Client: How can a binder cover a greasy patch of aromatic and aliphatic side chains while satisfying the charges at its rim? The site belongs to an ArsR/SmtB family transcription factor from Photobacterium.

Target: MNTEQATTLFDSLSSGVRLDAWRLLVKAGFEGKVAGEMAREMDIAPNALSFHLKAMLHAGLVSVEQQGRFQRYRANIPVMMDLIAYLTENCCAGETDTECHPDKLSACCPDNRSKRN

Starting minibinder: MDADEIAQELIEILEEFFDEQWRQMEERAKEAGADEAAMEELERMRKAKLKNMKRQVEEIMRAIKARRQ

The predicted pose of the binder on its target:
Amino acid sequence: MNTEQATTLFDSLSSGVRLDAWRLLVKAGFEGKVAGEMAREMDIAPNALSFHLKAMLHAGLVSVEQQGRFQRYRANIPVMMDLIAYLTENCCAGETDTECHPDKLSACCPDNRSKRN
Amino acid sequence: MDADEIAQELIEILEEFFDEQWRQMEERAKEAGADEAAMEELERMRKAKLKNMKRQVEEIMRAIKARRQ
Repeated sequence: MNTEQATTLFDSLSSGVRLDAWRLLVKAGFEGKVAGEMAREMDIAPNALSFHLKAMLHAGLVSVEQQGRFQRYRANIPVMMDLIAYLTENCCAGETDTECHPDKLSACCPDNRSKRN
Repeated sequence: MDADEIAQELIEILEEFFDEQWRQMEERAKEAGADEAAMEELERMRKAKLKNMKRQVEEIMRAIKARRQ
């Protein structure tokens, strides 16, 4: 995962509706949730939710499975794990410790972060 | 919702998921015989990674908000 990919995911989540939908799906785990069920829980029109779920599907945040007339959505856990790995790579950035120098600590301070030491 | 509220919600979702993954890794480390010093080092790493994650989310969301202005 790179900065452009992470920005695309966050851009898709920069909507109250999409963020609420994503939270529901992350919380639902492997089971996911049927789109109609989500619309009722979120108290929004099914067509409005469908528009947002399709955008999230395109961004790679979720997957969809057709179950007869129903569409079941799931959070894309592999993408979520990749996103967290990307966001946590610069583990020294928040420390007050000056020992995280670009020249000697690559395991904790990626090169792009260590250059701002 | 404004960008600051969205950033906070994202941080909450990601932190909960990160902490669960970290907890599972700590359990595996204990089973493999990690001593108290190793567990303390893991905790320092968790705090640093979480702090960096929160900063990164805030930076990305701020950049997105600036682009949409």

Consultant: This design lays two helices across the patch, with salt bridges at the edges. All structures and binding effects here are computed, not measured. Each step mutates the binder and is compared with the template, the best design so far.

Client: What does Met61Arg + Ile64Val do? Both original residues, in helix 2, touch target Phe10, and Ile64 also meets target Thr7 and Asp11.

Consultant: Predicted affinity falls sharply, and no reliable complex emerges. Adding charge and removing carbon beside an aromatic ring probably spoils its cover, though either mutation could be responsible.

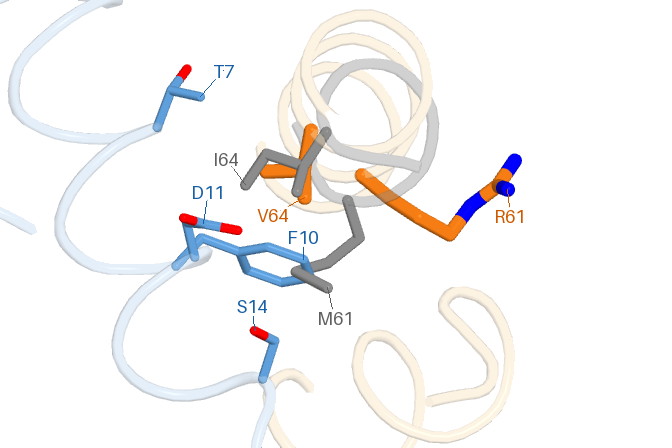
Met61Arg + Ile64Val near target Thr7, Phe10 and Asp11, with old side chains gray, new ones orange and target residues blue. Each close-up shows one of several predicted models, with close polar atoms joined by dashes; a bond that most other predictions lack is treated as absent in the text.

Client: And Asn52Asp + Ile60Val? Asn52 hydrogen-bonds to the target backbone at Leu87 and Asn90, while Ile60 touches target Phe10.

Consultant: Predicted affinity is much lower, with the binder's placement uncertain. Aspartate cannot donate hydrogen bonds as asparagine does, and valine has less reach; both may matter.

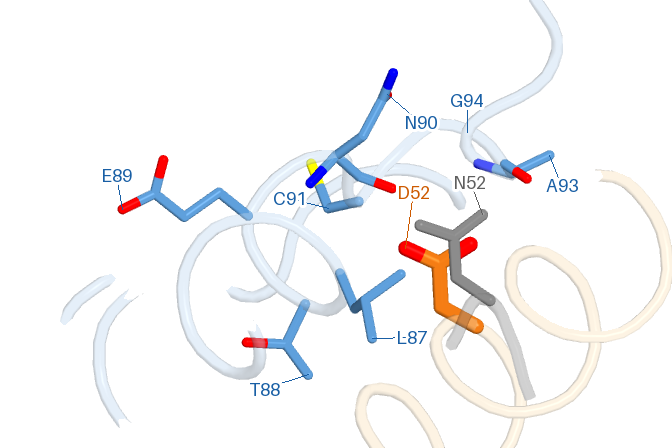
Asn52Asp beside target Leu87, Thr88 and Asn90.

Client: What about Leu14Thr + Ala48Asp? Leu14, in helix 1, lies against target Phe10 and Trp22; Ala48 has no lasting contact.

Consultant: The pair is predicted to be harmless, but is not kept. Thr14 touches target Phe10 and Ile84, Asp48 stays free, and binder Glu16 gains a salt bridge to target Arg23. Small gains and losses seem to cancel.

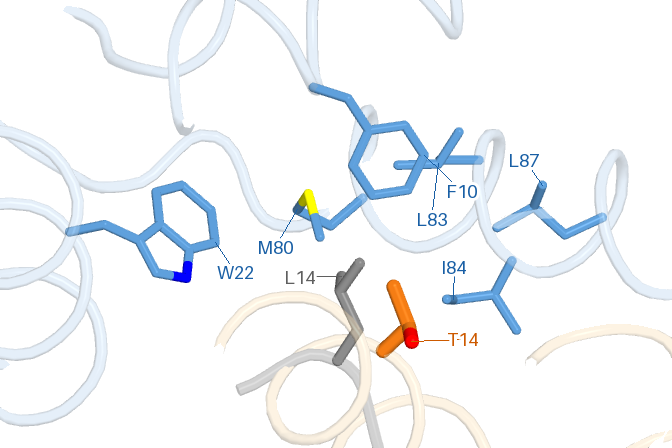
Leu14Thr among target Phe10, Trp22 and Ile84.

Client: How does Phe17Leu + Asn52Gln fare? Phe17 sits among target Ile77, Met80, Met81 and Ile84, and Asn52 has those backbone bonds.

Consultant: Predicted affinity falls steeply. Leu17 meets target Trp22, Met81 and Ile84, while Gln52 shifts to target Thr88 and the Glu89 backbone. Binder Glu9 loses its salt bridge to target Arg23, so the wider interface may have settled less favorably.

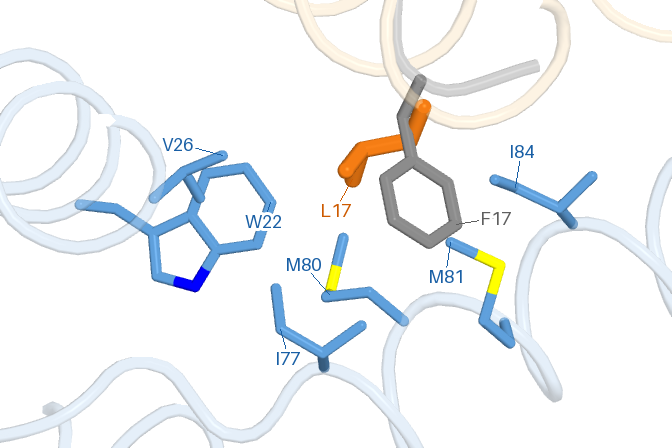
Phe17Leu with target Ile77, Met80, Met81 and Ile84.

Client: And Leu10Phe alone? The binder's leucine nestles against target Phe10, Leu13 and Leu19.

Consultant: It is predicted to be very harmful, leaving no dependable binding arrangement. The rigid ring is probably too bulky for this hollow.

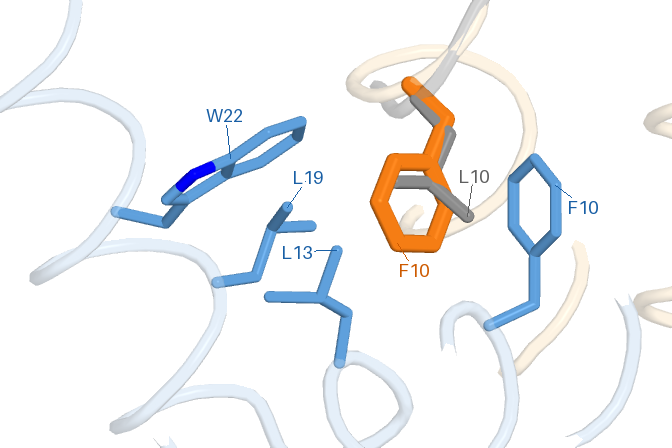
Binder Leu10Phe facing target Phe10, Leu13 and Leu19.

Client: What comes of Glu41Leu + Asn52Gln? Glu41 has no regular partner, and Asn52 bonds to the backbone of target Leu87 and Asn90.

Consultant: Predicted affinity rises, and this becomes the template. Leu41 reaches target Leu105, and Gln52 lies along target Thr88, Asn90 and Cys91. The added surface may help, but glutamine also appeared in a losing pair, and neither mutation is isolated.

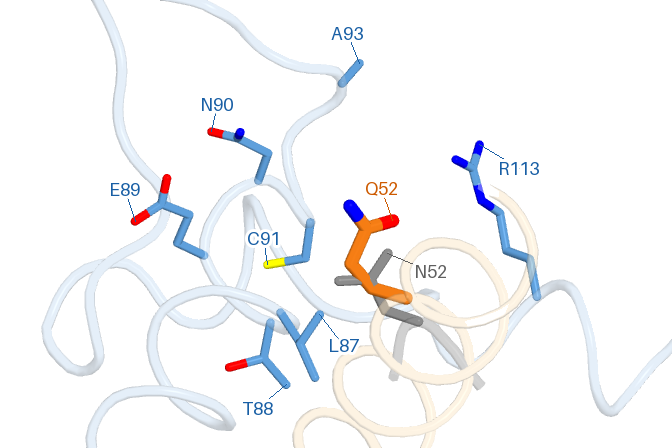
Asn52Gln alongside target Thr88, Asn90 and Cys91.

Client: What about Val57Ala, where valine touches target Phe10?

Consultant: Predicted affinity is higher, so it joins the template. Alanine still touches that ring, while binder Leu14 trades target Ile84 for Leu87 and binder Glu16 pairs with target Arg23. A smaller side chain may let the helices seat better.

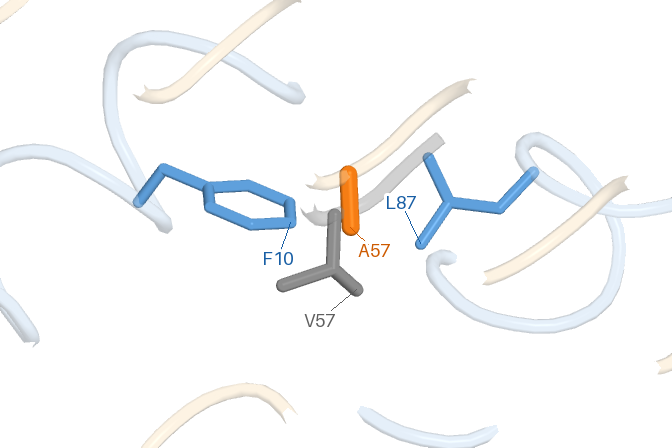
Val57Ala near target Phe10 and Leu87.

Client: And Leu41Arg + Ile60Phe? In this template Leu41 has no persistent contact, and Ile60 meets target Thr7 and Phe10.

Consultant: The step is predicted to be helpful, and both mutations carry forward. Phe60 spans target Thr3, Ala6, Thr7, Phe10, Tyr86 and Leu87, whereas Arg41 only grazes target Pro102. The ring filling space between target helices is the likelier cause, though it is not tested alone.

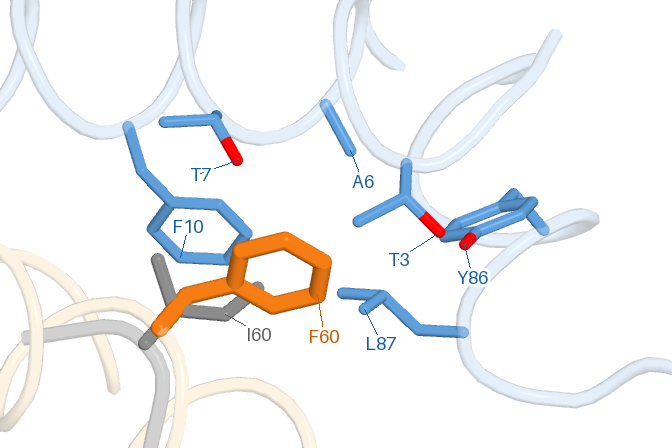
Ile60Phe amid target Thr3, Ala6, Thr7, Phe10, Tyr86 and Leu87.

Client: How about Met53Glu + Phe60Met? Met53 covers target Ile84, Leu87 and Thr88, and Phe60 occupies the pocket just described.

Consultant: Predicted affinity is far lower, and the binder cannot be placed reliably. Burying a carboxylate is probably costly, as may be losing the ring.

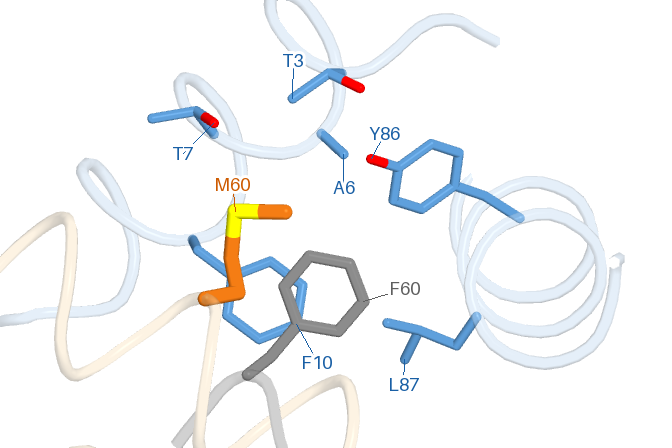
Phe60Met with target Phe10, Tyr86 and Leu87.

Client: What does Ile13Thr do? The isoleucine rests against target Trp22 and Arg23.

Consultant: Predicted affinity falls a long way, with no convincing complex. Threonine keeps the branching but is smaller and polar, suggesting that this spot needs hydrocarbon bulk.

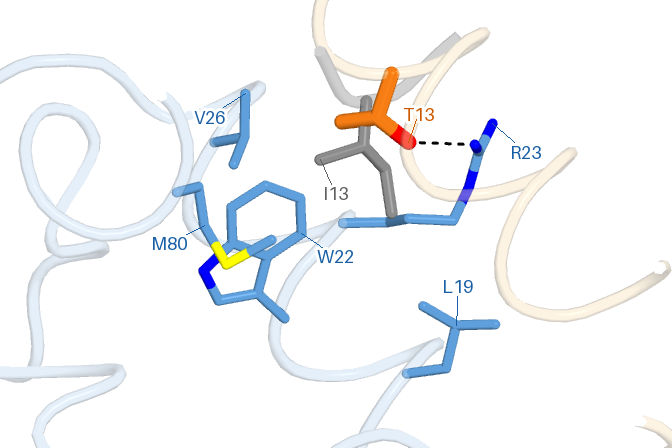
Ile13Thr beside target Leu19, Trp22 and Arg23.

Client: And Arg44Leu + Gln52His? Arg44 has no steady partner; Gln52 touches target Thr88 and Cys91 and bonds to the Leu87 backbone.

Consultant: Predicted affinity is about level, and the template stays. Leu44 remains unengaged. His52 keeps the same packing and moves the backbone bond to target Glu89, apparently an adequate substitute.

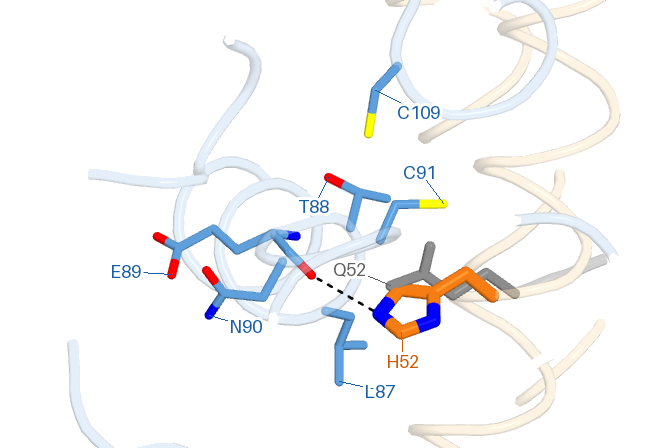
Gln52His near target Thr88, Glu89 and Cys91.

Client: What about Phe17Leu by itself? The ring now contacts target Trp22, Val26, Ile77, Met80 and Ile84.

Consultant: It is predicted to be harmless, though the template keeps phenylalanine. Leucine covers target Met80, Met81 and Ile84, which seems sufficient. The earlier loss with Asn52Gln may reflect that combination or the older template; the contacts do not settle it.

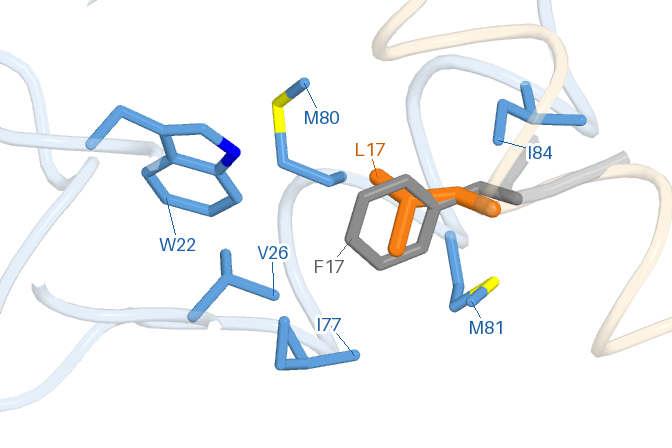
Phe17Leu among target Trp22, Met80, Met81 and Ile84.

Client: How does Lys49Thr + Phe60Gln do? Lys49 touches target Thr88 and bonds to its backbone; Phe60 fills the pocket by target Phe10 and Tyr86.

Consultant: Predicted affinity is much lower. Thr49 keeps the contact without the bond. Gln60 hydrogen-bonds to target Thr7 and touches Phe10 but leaves the remaining pocket uncovered, probably a poor trade.

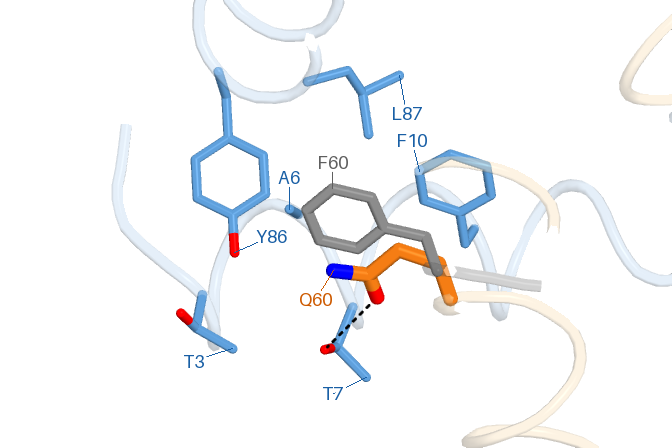
Phe60Gln facing target Thr7, Phe10 and Tyr86.

Client: And Gln56Ser + Glu59Lys? Gln56 leans on target Leu87, while Glu59 makes no consistent contact.

Consultant: Together they are predicted to be very harmful, and the docking becomes uncertain. Serine may be too short to cover the leucine, although the charge reversal could contribute.

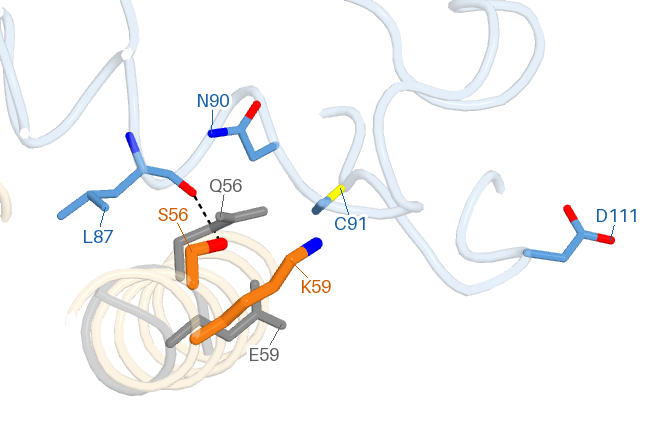
Gln56Ser + Glu59Lys near target Leu87, Asn90 and Cys91.

Client: What of Arg55Ile + Gln56Phe? Arg55 now lacks a stable partner, and Gln56 touches target Leu87.

Consultant: Predicted affinity falls heavily, with no trustworthy placement. A ring might crowd the neighboring binder Phe60, but the effect of Arg55Ile cannot be separated.

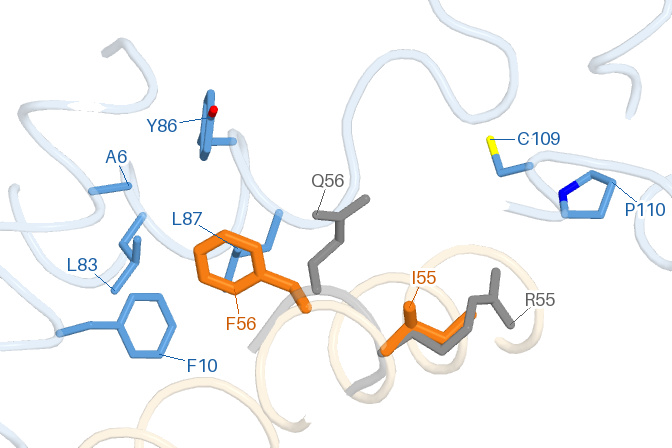
Arg55Ile + Gln56Phe laid onto the template's pose, near target Phe10, Tyr86 and Leu87.

Client: And Gln56Glu alone, at that same contact with target Leu87?

Consultant: Predicted affinity is far lower, and no well-defined complex results. The shape hardly changes, so the likely cost is a charge against nonpolar surface, or loss of the amide's hydrogen-bond donor.

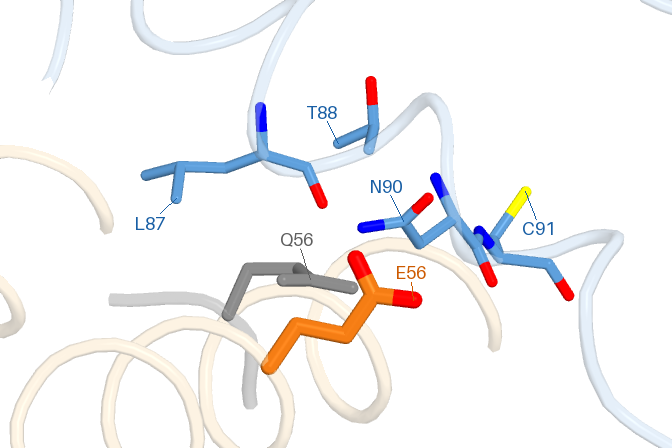
Gln56Glu beside target Leu87, Thr88, Asn90 and Cys91.

Client: Which design comes out best overall?

Consultant: The one carrying Glu41Arg + Asn52Gln + Val57Ala + Ile60Phe. Its predicted affinity is far higher than the starting design's, and its interface is modelled with confidence.

Final design: MDADEIAQELIEILEEFFDEQWRQMEERAKEAGADEAAMERLERMRKAKLKQMKRQAEEFMRAIKARRQ

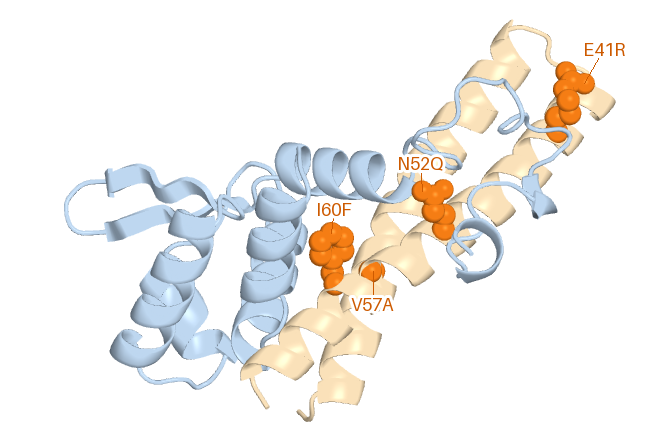
The final complex, with the target pale blue, the binder pale orange and side chains that differ from the start as orange spheres.

Client: So what does this target want from a binder?

Consultant: The predictions favor a closely fitted hydrophobic face. On binder helix 1, that means leucine rather than phenylalanine at 10, isoleucine at 13 against target Trp22, and phenylalanine at 17, where leucine passes in the final template. Position 14 appears more tolerant. On helix 2, they favor small Ala57, aromatic Phe60 between the target helices, neutral Gln56 over target Leu87, and glutamine or histidine at 52. Binder Met53, Met61 and Ile64 seem worth keeping, although they change only in pairs. At the rim, binder Glu9 and Glu16 pair with target Arg23, and binder Arg68 with target Asp11.

The predictions disfavor new charges within the contact face, a small polar residue at 13 and, on the evidence of paired mutations, smaller or polar side chains at 60.